Researcher: The site on this bacterial PqqD family protein mixes greasy side chains, charged groups and exposed backbone across strands and helices. An antibody Fv has to cover the greasy parts without stranding polar groups that water would otherwise satisfy.

The target sequence is: MLTIDTRLCLSEDVVFQSLGDGQETVLVSLKTGYLYSCNDTTRTFLEAVDGKKTLAEIGRELLAVFKVSEDRVIADLRSLADRMLAEGLVSVANGKSA

The starting Fv is: VH: QVQLVQSGAEVKKPGSSVKVSCKASGGTFKLLTLSWVRQAPGQGLEWMGWIVPVGGKTNYAQKFQGRVIITADESSNTAYMELNSLKSEDTAVYYCAKPIILPSSESFGLVLVLGLIWGQGTMVTVSS VL: DIVLTQTPLSLPVSLGDQASISCRSSQSLVHSDGDTYLHWYLQKPGQSPKLLIYKVSNRFSGVPDRFSGSGSGTDFTLKISRVEAEDLGVYFCSQTTQSPRYTFGAGTKLELK

Modeller: Every structure and binding change here is a computed prediction, not an observation. Numbering is sequential along each chain. Binder residues carry HC or LC, for heavy or light chain, and unprefixed residues belong to the target.

Researcher: Explain whether HC T28->I/HC L32->V/LC T97->V gains or loses predicted affinity against the starting design.

Modeller: It gains predicted affinity and becomes the parent sequence. In CDR-H1, HC T28 touches only L19, whereas isoleucine also reaches Q17, E24 and V26 and makes a backbone hydrogen bond to E24. HC V32 keeps V26 and adds L35, while the CDR-L3 swap gives up a backbone bond to Y34. Fuller coverage of the greasy strands may explain the gain, but no swap is isolated.

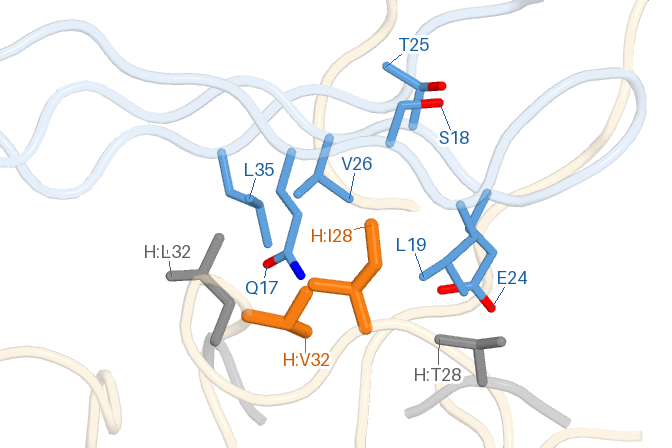
HC T28->I/HC L32->V near Q17, L19, E24, V26 and L35, with the old binder laid onto the new pose, old side chains gray, new ones orange and target residues blue. Dashes in these pictures mark polar contacts in a single prediction; the text goes by what most predictions agree on, which may be fewer bonds.

Researcher: If we swap in HC G27->L/HC L110->D/LC H31->Y, does the binder hold on any differently?

Modeller: Yes, its predicted hold is far weaker. HC L110, in CDR-H3, lies against Y36, L80 and R83. Aspartate forms a salt bridge with R83 but abandons the other two. LC Y31 trades a hydrogen bond to E87 for contact with Y34, and HC L27 finds no steady partner. Putting charge into a greasy patch is a plausible cause, though the swaps come together.

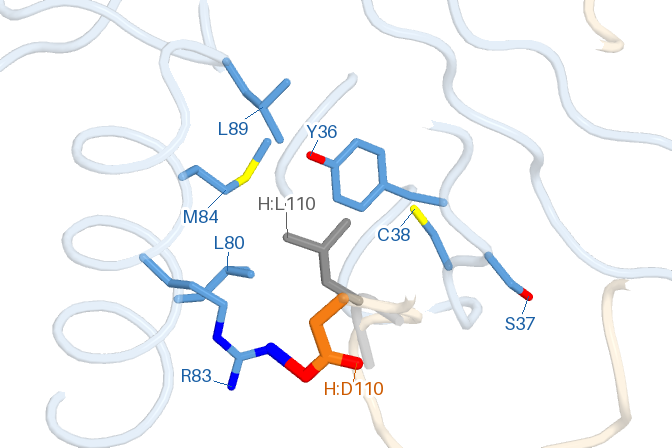
HC L110->D with Y36, L80, R83 and M84.

Researcher: Does HC L31->F undermine what the parent sequence does well?

Modeller: Yes, predicted binding falls. This CDR-H1 leucine nestles among V15, F16, Q17, V26 and V28. Phenylalanine loses F16 and V26, and nearby HC I28 lets go of E24. The flat ring probably fits this surface less well than a branched chain.

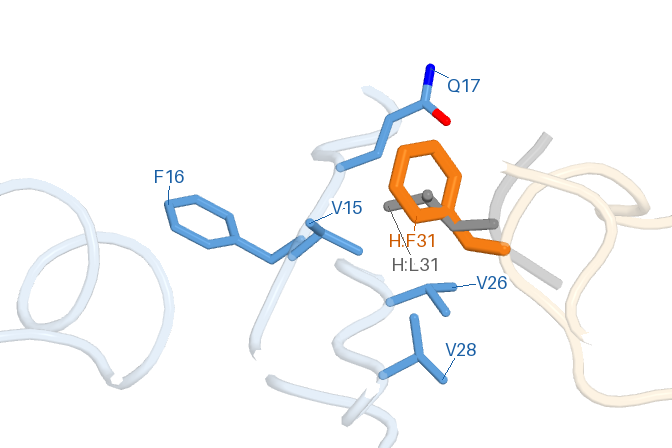
HC L31->F among V15, F16, Q17, V26 and V28.

Researcher: Explain whether HC V111->W gains or loses predicted affinity.

Modeller: It loses predicted affinity. Both residues pair backbone to backbone with S37, and tryptophan adds side-chain contact with it. The contacts do not explain the loss, though so large a ring may strain CDR-H3.

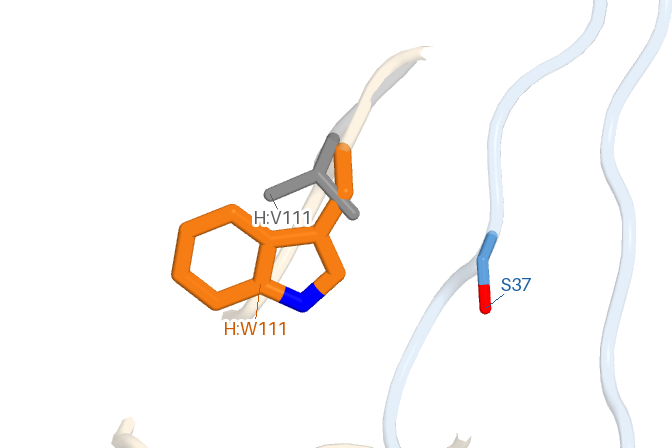
HC V111->W beside S37.

Researcher: With HC P103->F/HC S107->P/HC L112->G, does the hold change?

Modeller: Yes, it is predicted to hold on better, and this candidate becomes the parent sequence. All three swaps lie in CDR-H3. HC P103 has no steady partner, while phenylalanine spreads over L19, E24, T25, S37 and C38. HC P107 gives up a backbone bond to T41, and HC G112 gives up packing on Y36. The newly buried ring may outweigh those losses, although proline and glycine could also help by reshaping the loop.

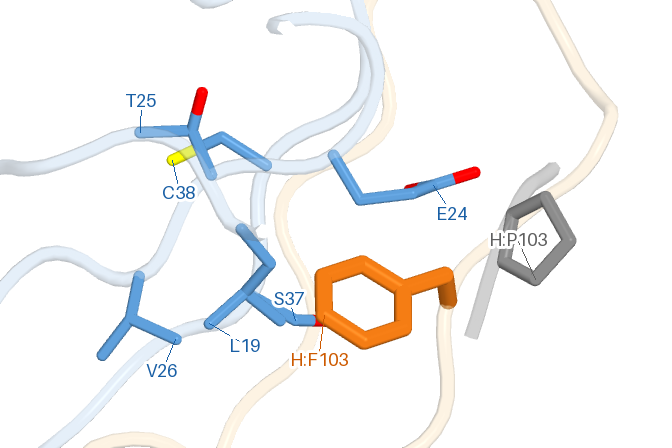
HC P103->F with L19, E24, T25, S37 and C38.

Researcher: Does HC V52->T undermine the parent sequence?

Modeller: No, it keeps pace in the predictions. Threonine has nearly the shape of valine and rests on V28 and L30 just as valine does, so this CDR-H2 position seems to tolerate a hydroxyl. The parent sequence stays.

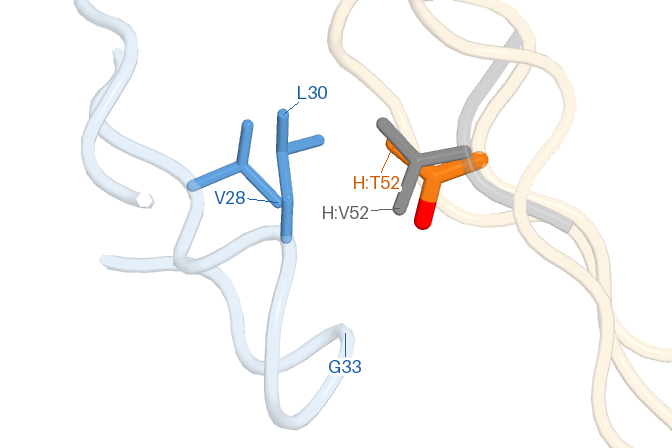
HC V52->T near V28, L30 and G33.

Researcher: Explain whether LC S32->I gains or loses predicted affinity.

Modeller: It loses predicted affinity. The CDR-L1 serine hydrogen-bonds to E87 on a target helix. Isoleucine still touches E87 but has no hydroxyl to offer, and the backbone bond from LC T96 to Y34 also disappears. A carboxylate likely prefers a polar neighbour.

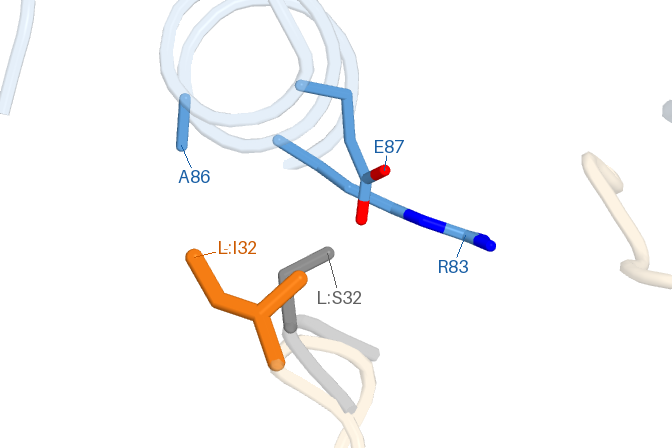
LC S32->I near R83, A86 and E87.

Researcher: If we swap in HC P107->D/HC G109->L/LC P100->Y, is the hold any different?

Modeller: Yes, the modelled hold is far weaker. HC G109 makes backbone bonds to N39 and T42. Leucine keeps some of these but loses the backbone-to-backbone pairing with N39, and neighbouring HC F108 loses its bond to T42. HC D107 gains a backbone bond to N39, while LC Y100, like the proline, only grazes T32. The CDR-H3 turn may be distorted, but no single swap can be blamed.

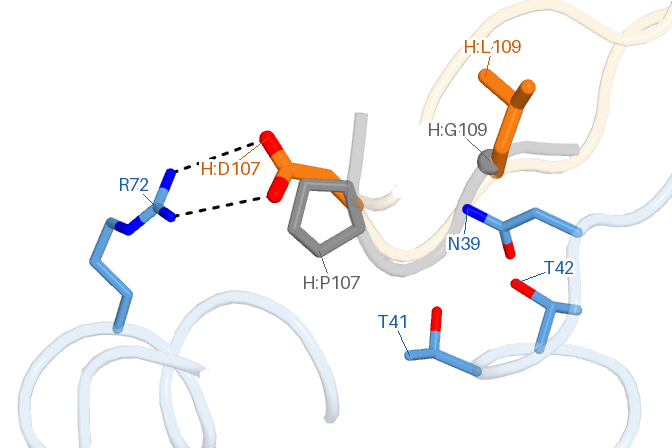
HC P107->D/HC G109->L near N39, T41, T42 and R72.

Researcher: Does HC L31->F/HC F103->H/HC G109->H undermine the parent sequence?

Modeller: No, predicted binding keeps pace, and the parent sequence stays. HC F31 again sheds contacts, HC H103 exchanges broad packing for a hydrogen bond and contact with E24, and HC H109 keeps T42 but loses N39. New contacts, including a backbone bond from HC S104 to E24, may compensate. So neither phenylalanine at HC 103 nor glycine at HC 109 appears indispensable.

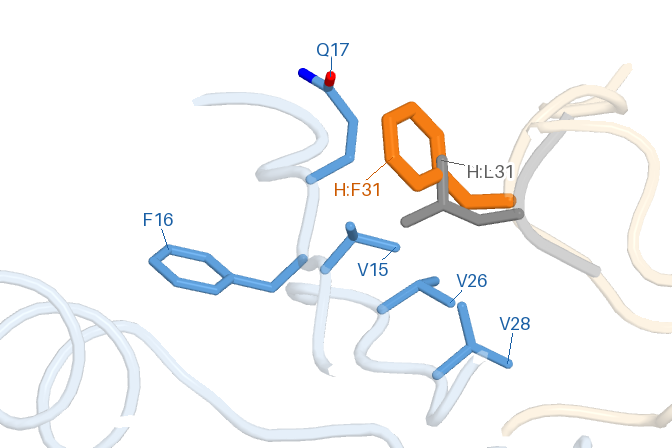
HC L31->F beside V15, F16, Q17, V26 and V28.

Researcher: Explain whether HC K57->Y gains or loses predicted affinity.

Modeller: Neither; predicted affinity is conserved. The CDR-H2 lysine only brushes L30, and tyrosine settles against it. That loop contact may be too peripheral to matter, and the swap is not kept.

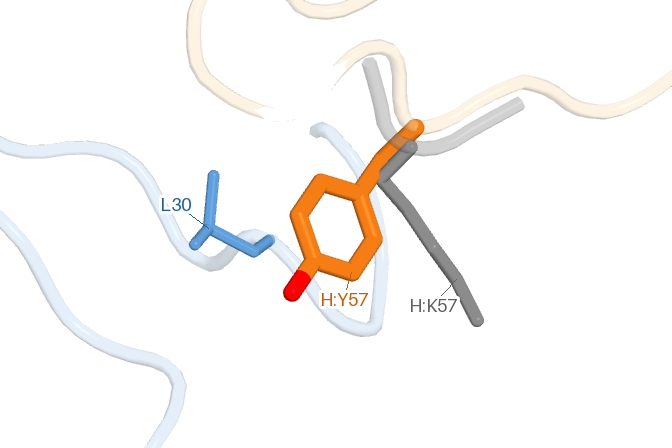
HC K57->Y beside L30.

Researcher: If we swap in LC P100->A, does the binder hold on differently?

Modeller: Yes, it is predicted to hold on better, giving a new parent sequence. The CDR-L3 proline hardly reaches T32. Alanine pairs with the T32 backbone and lies against G33, while HC W50 gains contact with K31. Removing the proline ring frees a backbone NH, but the earlier tyrosine has one too and makes no such bond in its candidate, so small size probably matters as well.

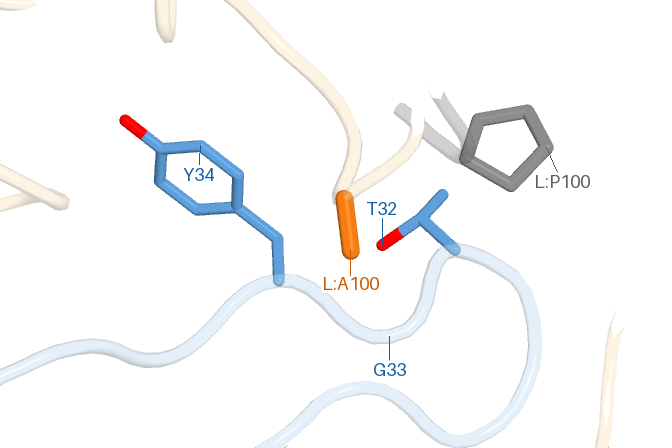
LC P100->A near T32, G33 and Y34, with the old binder laid onto the new pose.

Researcher: Does HC V52->N/LC D33->Q/LC Q98->P undermine the parent sequence?

Modeller: Yes, predicted binding drops. HC N52 keeps L30 but loses V28. In CDR-L1, glutamine replaces the salt bridge to R83 with a hydrogen bond to S79. LC P98 gains contact with Y34 and E87, where the glutamine makes little. The lost charge pair and thinner greasy packing are both plausible causes, and this candidate cannot separate them.

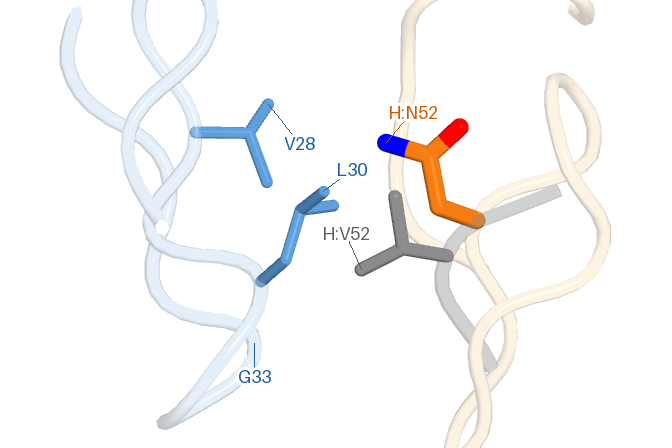
HC V52->N near V28, L30 and G33.

Researcher: Explain whether HC V52->I gains or loses predicted affinity.

Modeller: Neither; predicted affinity is conserved, so valine stays. Isoleucine keeps V28 and L30 and adds G33, while HC W50 loses K31. Together with threonine, this suggests that a beta-branched side chain covering V28 and L30 is enough.

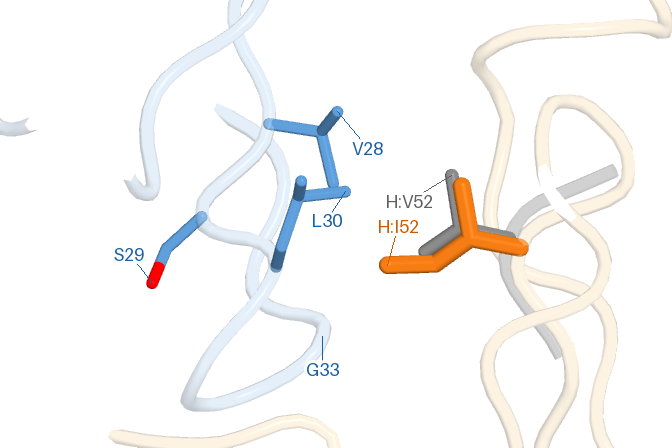
HC V52->I near V28, S29, L30 and G33.

Researcher: With LC S99->T, does the hold change?

Modeller: Not really; the predicted hold is as before. The CDR-L3 serine skims T32 and Y34, and threonine sits more firmly on T32. An extra methyl probably buries too little to count, and serine stays.

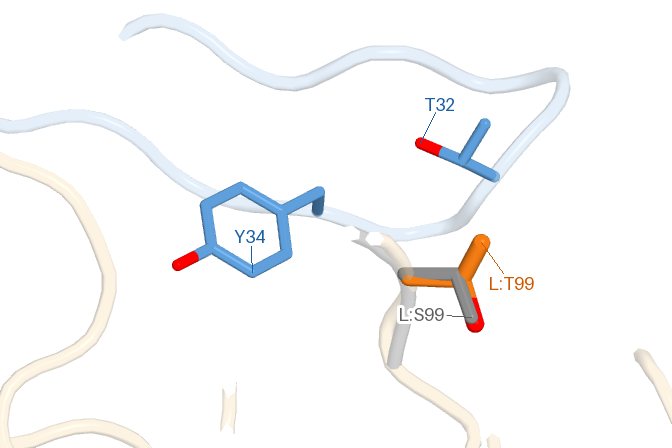
LC S99->T beside T32 and Y34.

Researcher: Does HC V111->N undermine the parent sequence?

Modeller: No, it keeps pace in the predictions, without being adopted. Asparagine preserves the backbone pairing with S37. That bond needs no particular side chain, which may be why a polar one is tolerated.

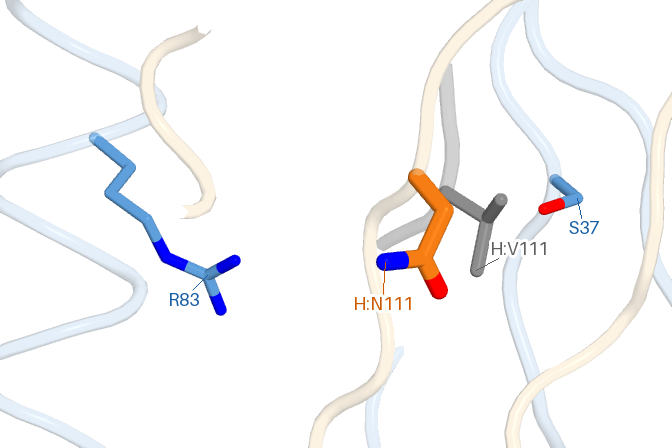
HC V111->N with S37 and R83.

Researcher: Explain whether HC V111->I gains or loses predicted affinity.

Modeller: Neither; predicted affinity is conserved, and valine stays. The S37 pairing is again unchanged. The position seems to accept modest side chains of either polarity, with only bulky tryptophan faring worse.

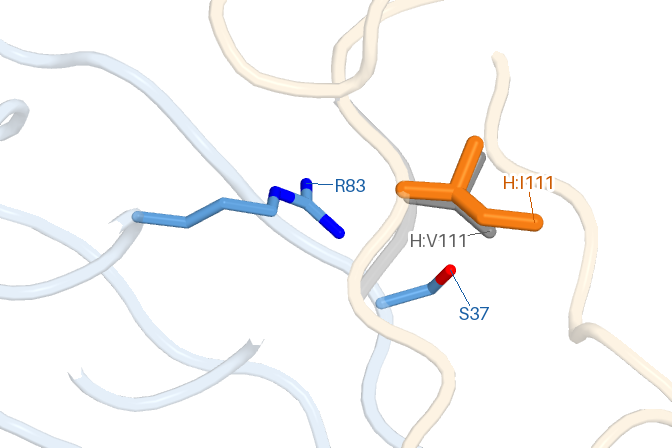
HC V111->I with S37 and R83.

Researcher: Which design is best overall?

Modeller: The one carrying HC T28->I/HC L32->V/HC P103->F/HC S107->P/HC L112->G/LC T97->V/LC P100->A. It is predicted to bind far better than the start, with a confidently modelled interface.

Its sequence is: VH: QVQLVQSGAEVKKPGSSVKVSCKASGGIFKLVTLSWVRQAPGQGLEWMGWIVPVGGKTNYAQKFQGRVIITADESSNTAYMELNSLKSEDTAVYYCAKPIILFSSEPFGLVGVLGLIWGQGTMVTVSS VL: DIVLTQTPLSLPVSLGDQASISCRSSQSLVHSDGDTYLHWYLQKPGQSPKLLIYKVSNRFSGVPDRFSGSGSGTDFTLKISRVEAEDLGVYFCSQTVQSARYTFGAGTKLELK

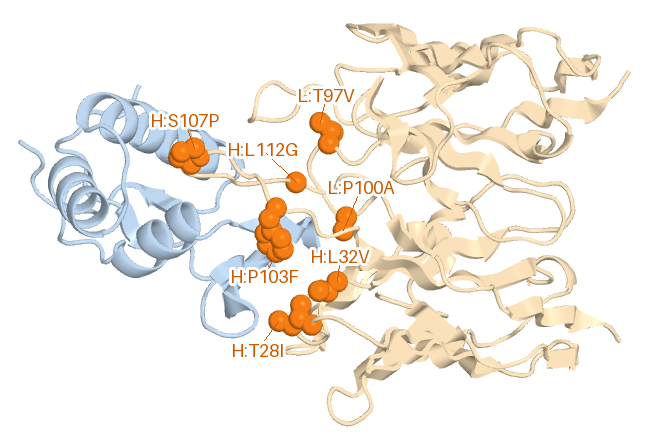
The whole final complex, with the target pale blue, the binder pale orange and side chains that differ from the start as orange spheres.

Researcher: What does this target want from a binder?

Modeller: The predictions favor greasy side chains on its strands: leucine at HC 31 against V15, F16, V26 and V28, with HC I28, HC V32 and HC F103 covering L19, L35 and their surroundings, though those three arrive in groups. HC F108, never varied, fits among the helix residues L62, V73, L77 and L80, and HC L110 bridges Y36 and L80.

They also favor backbone pairing, through a modest residue at HC 111 opposite S37, a turn around HC 109 that bonds to N39 and T42, and a small non-proline residue at LC 100 opposite T32. The charged helix face suits polar partners, with serine at LC 32 for E87 and probably aspartate at LC 33 for R83.

Avoid tryptophan at HC 111 and a greasy side chain at LC 32, and be wary of phenylalanine at HC 31 or charge at HC 110. Extra contact alone, as at HC 52, HC 57 or LC 99, brings no clear predicted gain.